The target is an HMA domain-containing protein from Bacillaceae.

Target sequence: MMKAVLQIEPLGCAGCVKKIEDHLSQLNGVKSVNVFPQLGKVRMVFDQTKVNEERLEKTMSTLGFPVISIRN

Starting nanobody, numbered sequentially along the chain: QVQLVESGGGLVQAGGSLRLSCAASRRYVNYWDRAWFRQAPGKEREFVAKIDGYDDTTTYGDSVKGRFTISRDKGKNTVYLQMDSLKPEDTAVYYCAASYRRRASFGESDANYWGQGTQVTVSS

A model of the two together, with the target as the first chain:
């Protein structure tokens, strides 16, 4: 299992949190997703044998919230 | 921190070609807008080209359209500017810029990060 914190721009809409949580949680290998909208942080726990950081970064970009930085 | 490093500048005769590279230090920059600007002595910095972080759609300044091509290699975290049919008027320092905010146009103030620049000199 890996842990990561994805930084994005802070979120101003409540629907954005759910959009991020739903799309990331449906990825095979994602164990948990915690969104902190005022900080713009997305805390992830995932199985690195099933999903990698690039897939997480691409998913965030597709949703319209490109990753600004990532910390493990 | 994100770093952008330009390379490929140099001296070339008019009508010649150069390819500039802009390597990013982080993989997630592949999903940001990346742009080239240039600045000739005594002039304001001028937009040259942009590649969109979402879909790789490209946009060009009027003075370079048809002669310059921007492209991205995500495997190398690198954006290229292919410059063909070079003119003395293309002489400038070329700067790479990146923005994590997607915009239809890419203004100088939109950049979150800049490279150090690379000199291109086109002799007649």
């Amino acid at each position: 299992m890996m842990k990561a914190v994805l930084q994005i721009e802070p979120l101003g809409c409540a629907g954005c949190v759910k959009k991020i949580e739903d799309h990331l949680s449906q990825l095979n290998g994602v164990k948990s997703v915690n969104v902190f909208p005022q900080l713009g942080k997305v805390r992830m726990v995932f199985d690195q044998t099933k999903v990698n950081e690039e897939r997480l970064e691409k998913t965030m970009s597709t949703l319209g919230f490109p990753v600004i930085s990532i910390r493990n | 921190q994100v770093q952008l490093v330009e390379s490929g500048g140099g001296l070339v005769q008019a009508g010649g070609s150069l390819r500039l590279s802009c390597a990013a230090s982080r993989r997630y920059v592949n999903y940001w807008d990346r742009a080239w600007f240039r600045q000739a002595p005594g002039k304001e910095r001028e937009f040259v080209a942009k590649i969109d972080g979402y879909d790789d759609t490209t946009t060009y300044g009027d003075s370079v359209k048809g002669r310059f091509t921007i492209s991205r290699d995500k495997g190398k975290n690198t954006v290229y500017l292919q410059m063909d049919s070079l003119k003395p008027e293309d002489t400038a320092v070329y700067y790479c810029a990146a923005s994590y905010r997607r915009r239809a146009s890419f203004g100088e103030s939109d950049a979150n990060y800049w490279g150090q620049g690379t000199q291109v000199t086109v002799s007649s």

All structures and binding effects described here are computed predictions, not laboratory measurements.

## Mutant 1: Y31M/Y54F

The binder's Tyr31, in CDR1, lies against the target's helical residues Glu57, Lys58 and Ser61, while Tyr54, in CDR2, rests on the target's Thr62. Of the starting design and this mutant, the predicted better binder is the starting design, by far.

The model cannot place the mutant reliably. Both substitutions remove a hydroxyl, and one also removes a ring, which may suit this polar helix poorly.

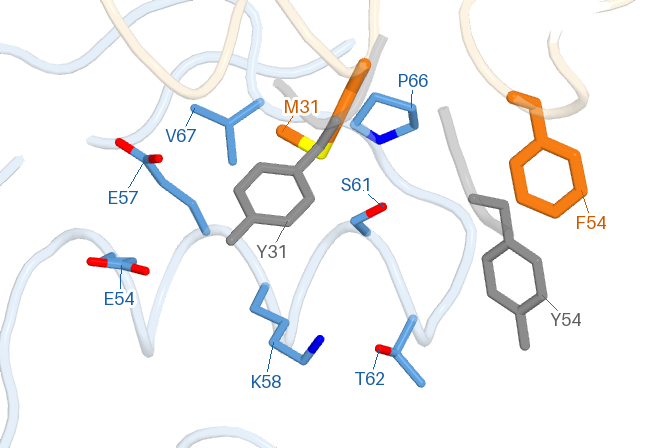
Y31M/Y54F near the target's Glu57, Lys58, Ser61 and Thr62, with old side chains gray, new ones orange and target residues blue. Only one of the repeated predictions is pictured each time, with dashes for its possible hydrogen bonds; the text counts only contacts that most of the models share.

## Mutant 2: Y28F/Y31R

Tyr28, in CDR1, contacts the target's Glu57, Val67, Ile68, Ser69 and Ile70 and hydrogen-bonds to the Ile68 backbone. It changes together with the helix-facing Tyr31. Per the model, Y28F/Y31R probably lowers affinity sharply.

No dependable pose emerges. Phenylalanine lacks the hydroxyl that may supply the hydrogen bond, and arginine brings positive charge near the target's Lys58. Either could be responsible.

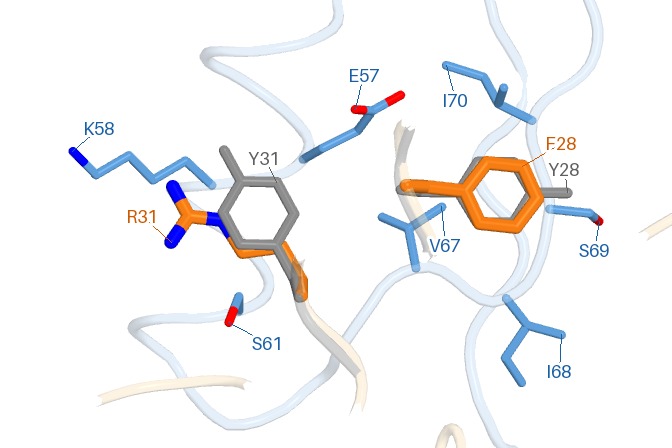
Y28F/Y31R overlaid on the earlier pose, near the target's Glu57, Lys58 and Ile68.

## Mutant 3: Y28L/Y100F

Tyr28 bridges the target's helix and strand, and Tyr100, in CDR3, sits against the target's Glu9 and Ile68. If these substitutions were made, binding would probably be compromised.

Phe100 keeps both contacts. Leu28 still touches Glu57, Ile68 and Ser69 but loses Val67, Ile70 and the hydrogen bond, suggesting that leucine is too short and nonpolar here. The binder's Tyr31 gains packing and a hydrogen bond with the target's Glu54, plus a bond from its own backbone to Ser61, apparently without compensating.

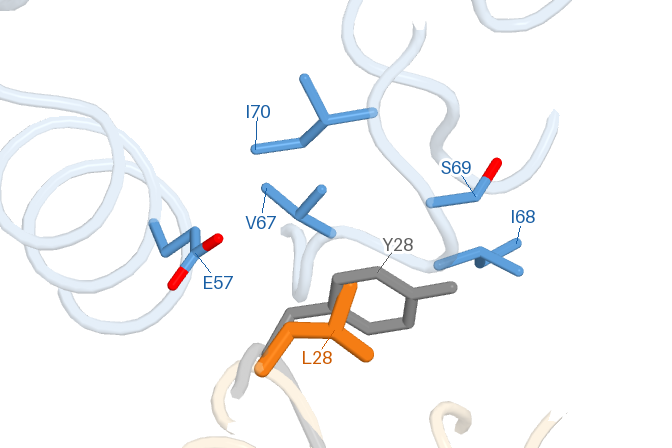
Y28L beside the target's Glu57 and Val67 through Ile70.

## Mutant 4: A104P/S105T

Neither Ala104 nor Ser105, both in CDR3, touches the target consistently. From what the model says, A104P/S105T likely enhances binding, and it becomes the best design so far.

The new residues make no lasting target contact either, so contacts do not explain the gain. Proline and branched threonine both restrict the backbone and might favor a useful loop shape.

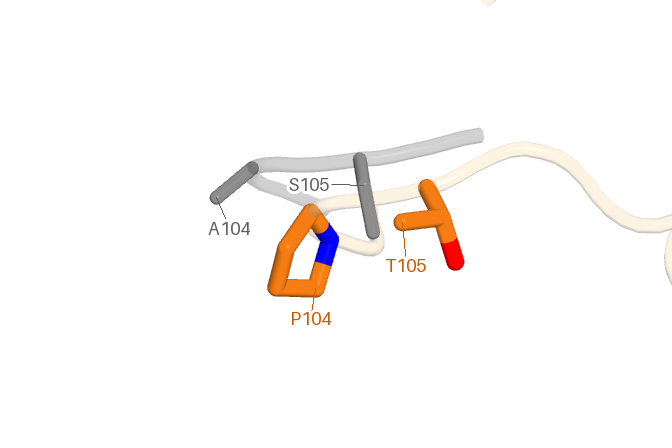
A104P/S105T, with no target residue close enough to draw.

## Mutant 5: Y28R/Y54H

Tyr28 holds its place along the target's strand, while Tyr54 now only grazes the target's Ser61 and Thr62. The predicted interface for Y28R/Y54H is much worse than that of the best design so far.

His54 rests on Thr62, and the binder's Arg102 picks up the target's Pro66. Arg28, like leucine before it, loses Val67, Ile70 and the hydrogen bond, and it forms no salt bridge with Glu57. Length and charge seem to be poor replacements for the phenol ring.

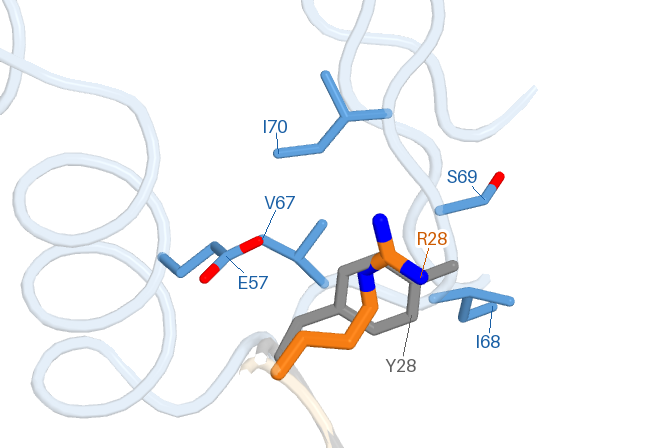
Y28R beside the target's Glu57 and Val67 through Ile70.

## Mutant 6: W32Y/D33P

Trp32, in CDR1, hydrogen-bonds to the backbone of the target's Val67 and leans on Ile68. Its neighbor Asp33 has no regular target contact. The best design so far is predicted to bind far better than this mutant.

The mutant's placement is uncertain. Tyrosine may be unable to reproduce the indole's hydrogen-bond geometry, and proline could distort the adjoining backbone.

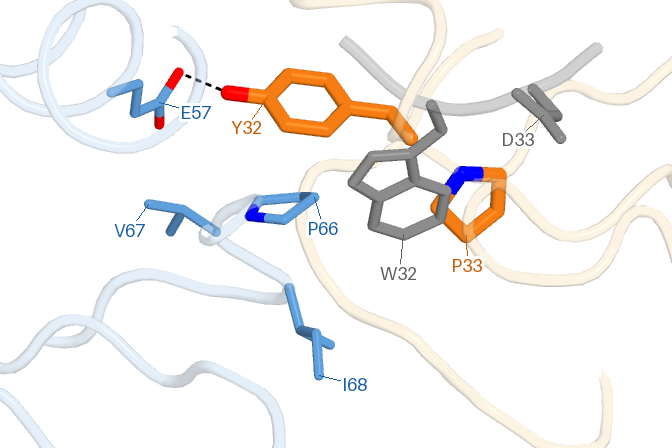
W32Y/D33P near the target's Pro66, Val67 and Ile68.

## Mutant 7: R26K/Y100L

Arg26, in CDR1, does not engage the target steadily, whereas Tyr100 covers the target's Glu9 and Ile68. Per the model, R26K/Y100L probably reduces affinity greatly.

No reliable complex is obtained. Since lysine preserves the charge at position 26, the loss of the flat ring at position 100 is the likelier cause, though it is not tested alone.

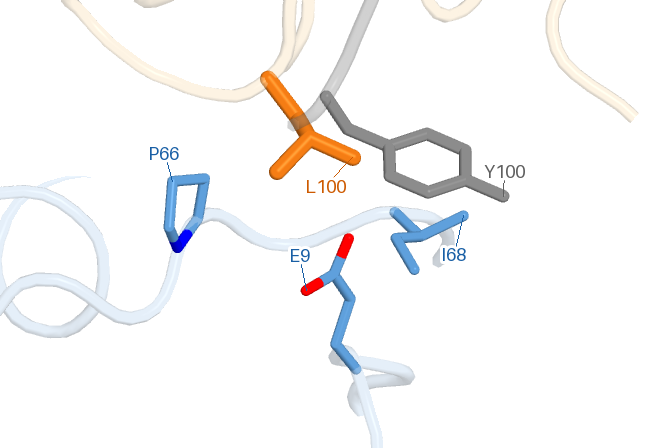
Y100L near the target's Glu9, Pro66 and Ile68.

## Mutant 8: R27K/Y28L

Arg27, in CDR1, lies against the target's Glu54 and forms a salt bridge with Glu57, which Tyr28 also touches. With R27K/Y28L, binding would probably be severely weakened.

The model settles on no pose. Leu28 has already shown reduced contacts, and lysine, although positive, offers fewer hydrogen-bond donors than arginine, so the two changes may compound each other.

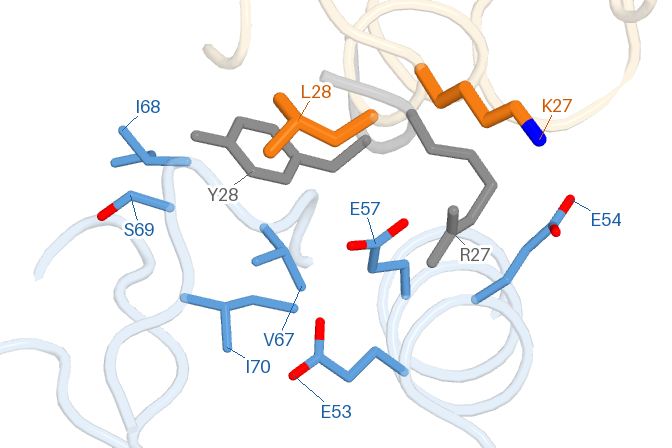
R27K/Y28L near the target's Glu53, Glu54, Glu57 and Ile68.

## Mutant 9: Y31Q/R101D

Tyr31 lies on the target's helix, and Arg101, in CDR3, both packs and forms a salt bridge with the target's Glu9. The model indicates that Y31Q/R101D likely diminishes binding by a wide margin.

The binding mode is unresolved. Aspartate would turn attraction to Glu9 into repulsion, while glutamine keeps polarity at position 31 but gives up the broad ring.

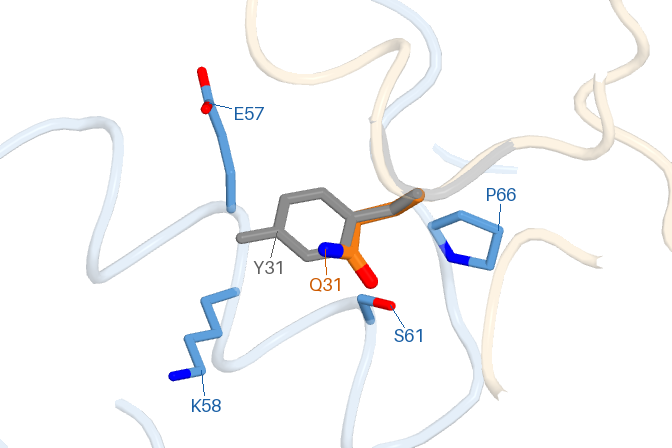
Y31Q overlaid on the earlier pose, near the target's Glu57, Lys58 and Ser61.

## Mutant 10: Y28W/Y31D

These substitutions replace both CDR1 tyrosines, which share the target's Glu57 as a contact. The modelled interface is much poorer than that of the best design so far.

The mutant has no trustworthy pose. Tryptophan may be too wide for the space between helix and strand, and the short, acidic aspartate could be repelled by Glu57.

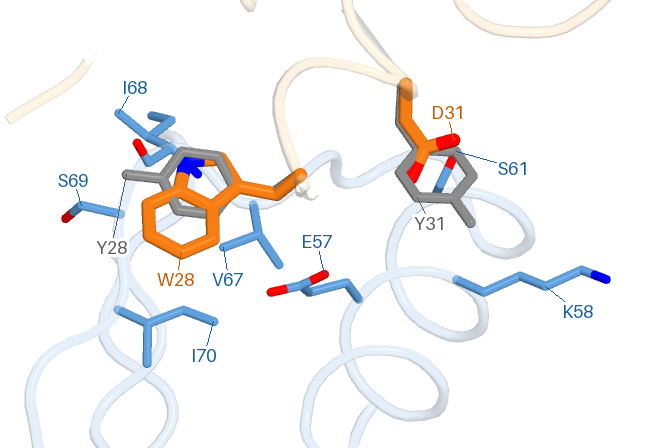
Y28W/Y31D overlaid on the earlier pose, near the target's Glu57, Lys58 and Ile68.

## Mutant 11: R103G/P104A

Arg103 and Pro104, in CDR3, both lack persistent target contacts. Of the best design so far and this mutant, the predicted better binder is the mutant. It is carried forward, keeping Thr105 and restoring the original Ala104.

Gly103 and Ala104 do not engage the target themselves, but the binder's Arg102 now hydrogen-bonds to both the side chain and backbone of the target's Ser61 and packs against Pro66. A more flexible loop with one less positive charge may let Arg102 settle there. The two substitutions cannot be credited separately, but proline is evidently dispensable in this setting.

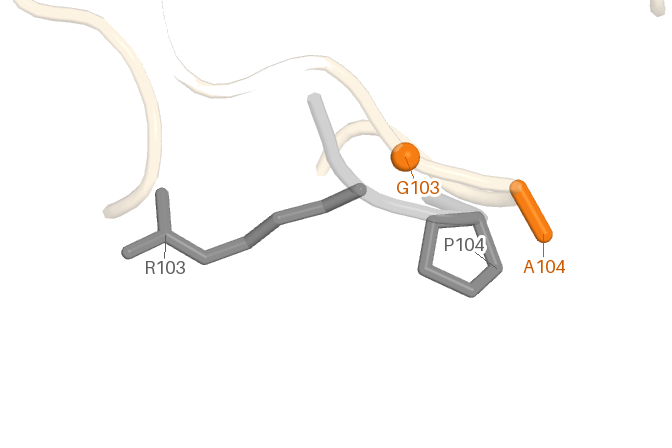
R103G/P104A, with no target residue near enough to show.

## Mutant 12: R27S/Y28W

Arg27 pairs with the target's Glu57, and Tyr28 reaches from that residue to the strand. Per the model, R27S/Y28W probably causes a large drop in affinity.

No convincing pose is found. Serine cannot form the salt bridge, and tryptophan may again fit poorly.

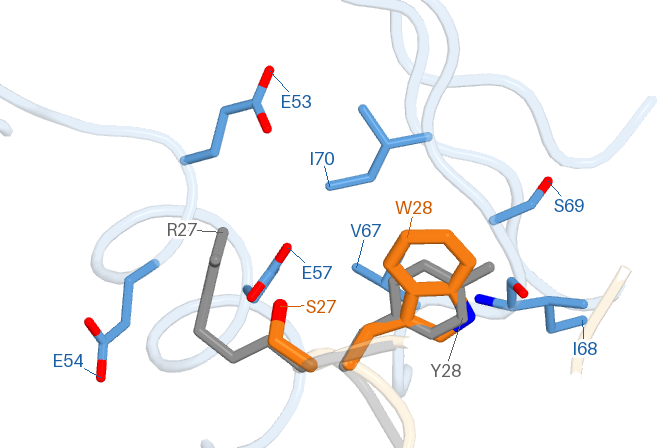
R27S/Y28W overlaid on the earlier pose, near the target's Glu54, Glu57 and Ile68.

## Mutant 13: Y31R/Y100F

Tyr31 contacts the target's Glu57, Lys58 and Ser61, and Tyr100 contacts its Glu9 and Ile68. If both were replaced this way, binding would probably be badly impaired.

The model cannot position this mutant with confidence. Phe100 kept its contacts in mutant 3, so suspicion falls mainly on Arg31, a flexible cation replacing a flat ring.

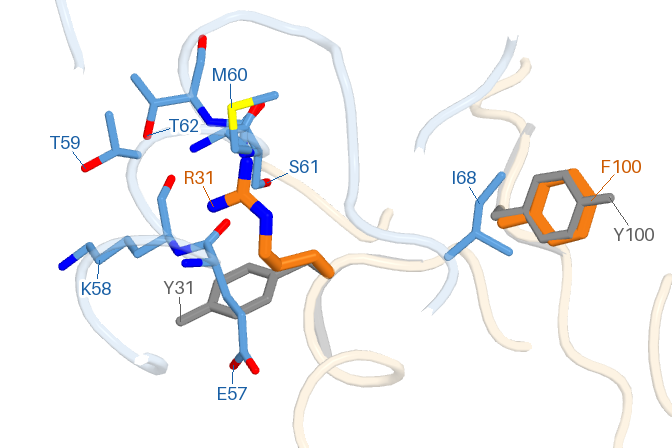
Y31R/Y100F overlaid on the earlier pose, near the target's Glu57, Lys58, Ser61 and Ile68.

## Mutant 14: Y28W/Y100H

Tyr28 and Tyr100 both touch the target's Ile68, from different binder loops. From what the model says, Y28W/Y100H likely weakens binding considerably.

The pose is undetermined. Both positions stay aromatic, but one ring grows while the other becomes smaller and more polar, suggesting that aromaticity alone is insufficient around Ile68.

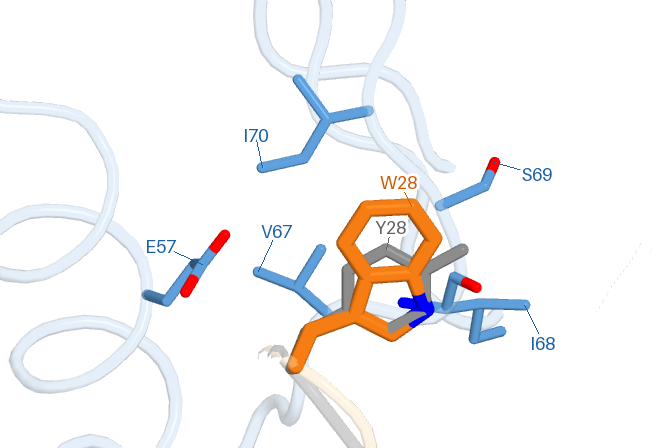
Y28W overlaid on the earlier pose, beside the target's Glu57 and Val67 through Ile70.

## Mutant 15: W32F/Y100H

Trp32 bonds to the target's Val67 backbone and, like Tyr100, packs against Ile68. The computed interface for W32F/Y100H falls far short of that of the best design so far.

No clear binding mode results. Phenylalanine has no side-chain hydrogen-bond donor, and both smaller rings would probably cover less of Ile68.

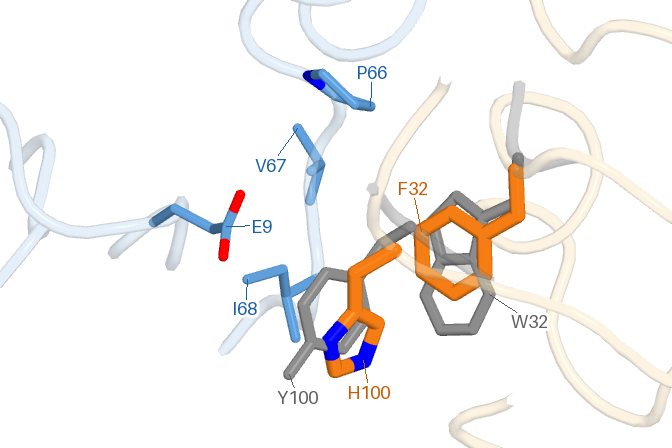
W32F/Y100H overlaid on the earlier pose, near the target's Glu9, Val67 and Ile68.

## Mutant 16: G53Y/R101T

Gly53, in CDR2, just brushes the target's Ser61, and Arg101 pairs with the target's Glu9. Between this mutant and the best design so far, the model strongly favors the latter as a binder.

The mutant's position is unreliable. Threonine removes the salt bridge, and a tyrosine in place of glycine could crowd the helix.

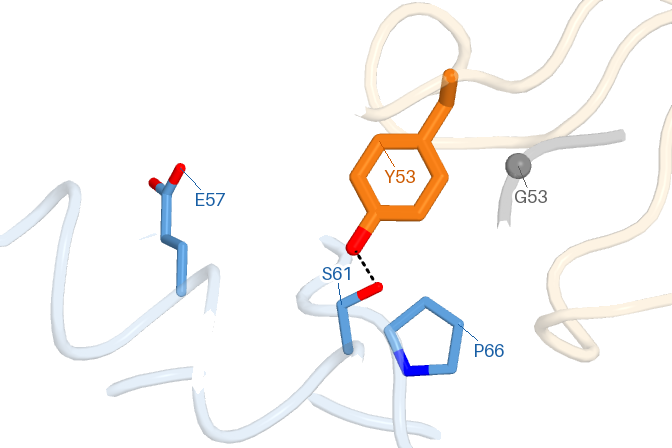
G53Y near the target's Glu57, Ser61 and Pro66.

## Mutant 17: Y28W/Y31R

Tyr28 and Tyr31 together span the target's strand and adjacent helix. Per the model, Y28W/Y31R probably lowers affinity steeply.

A credible pose is lacking. Each substitution has appeared with other partners and fared similarly, consistent with a preference for tyrosine at both positions.

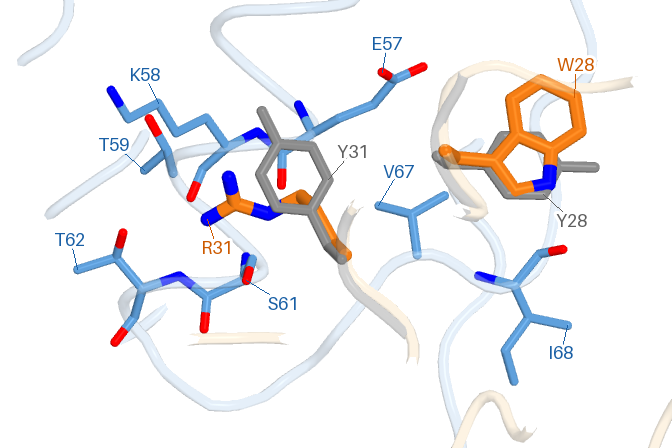
Y28W/Y31R overlaid on the earlier pose, near the target's Glu57, Lys58, Ser61 and Ile68.

## Mutant 18: Y28K/Y100A

Here the two tyrosines touching the target's Ile68 give way to lysine and alanine. With these substitutions, binding would probably suffer heavily.

The model gives no firm placement. Neither a slender charged chain nor a methyl group is likely to replace a ring against this hydrophobic residue.

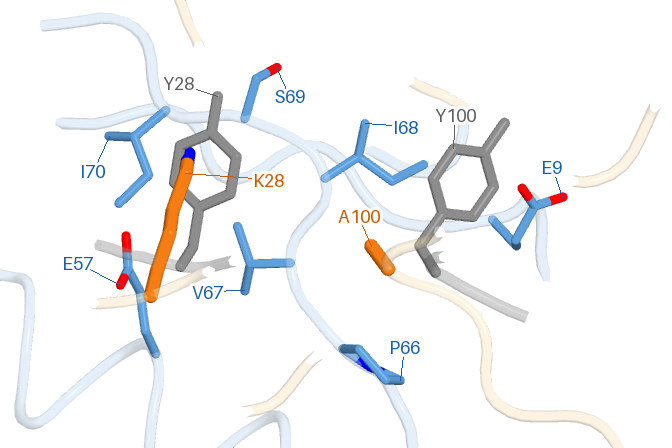
Y28K/Y100A near the target's Glu9, Glu57 and Ile68.

## Mutant 19: Y54R/Y100V

Tyr54 rests on the target's Thr62, and Tyr100 on its Glu9 and Ile68. The model suggests that Y54R/Y100V likely diminishes binding greatly.

The complex is poorly defined. Valine may be too short to span both contacts, and arginine has no obvious acidic partner at Thr62.

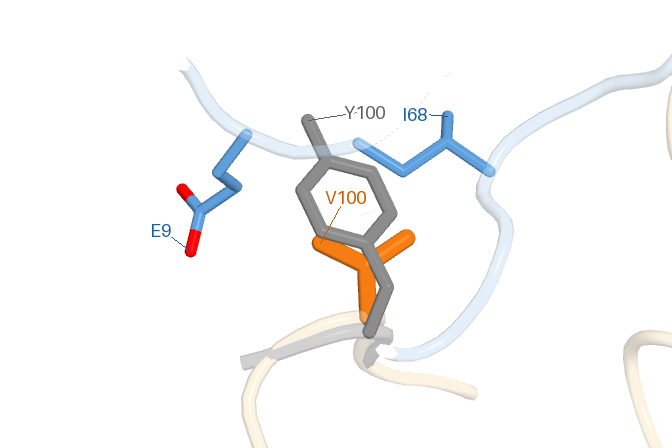
Y100V overlaid on the earlier pose, near the target's Glu9 and Ile68.

## What the predictions favor

The best design overall is mutant 11, which differs from the start by R103G/S105T. It has a confidently modelled interface and is predicted to bind far better than the starting nanobody.

Final sequence: QVQLVESGGGLVQAGGSLRLSCAASRRYVNYWDRAWFRQAPGKEREFVAKIDGYDDTTTYGDSVKGRFTISRDKGKNTVYLQMDSLKPEDTAVYYCAASYRRGATFGESDANYWGQGTQVTVSS

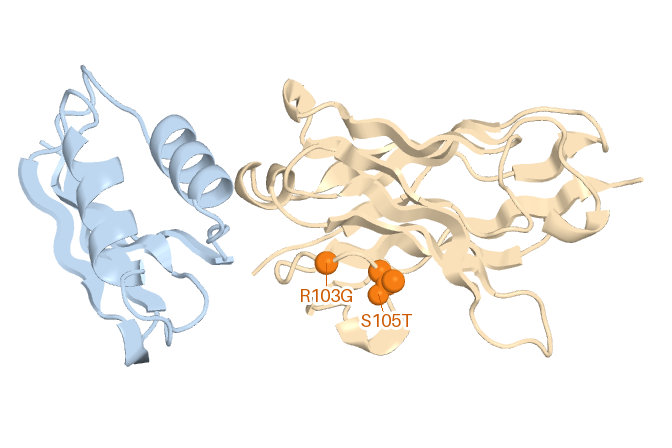
The final complex, with the target pale blue, the binder pale orange and side chains that differ from the start as orange spheres.

The predictions favor aromatic side chains around the target's Ile68. The binder's Tyr28 and Trp32 combine packing with hydrogen bonds to the backbones of Ile68 and Val67, respectively. Position 100 appears to want a six-membered ring, with tyrosine the best supported. Along the target's helix, the favored residues are Tyr31 over Glu57, Lys58 and Ser61, and Tyr54 at Thr62.

Arginines supply the remaining contacts: the binder's Arg27 pairs with Glu57, Arg101 pairs with Glu9, and Arg102 engages Ser61 and Pro66. Because every mutant carries two substitutions, these individual preferences remain inferences.

The model argues against resizing the contacting rings, swapping them for charged or aliphatic side chains, removing the salt bridges or adding bulk at Gly53. Both predicted gains come from CDR3 positions 103 to 105, which make no lasting target contact. The favored approach is to preserve the contacting side chains and adjust the neighboring loop that may help position them.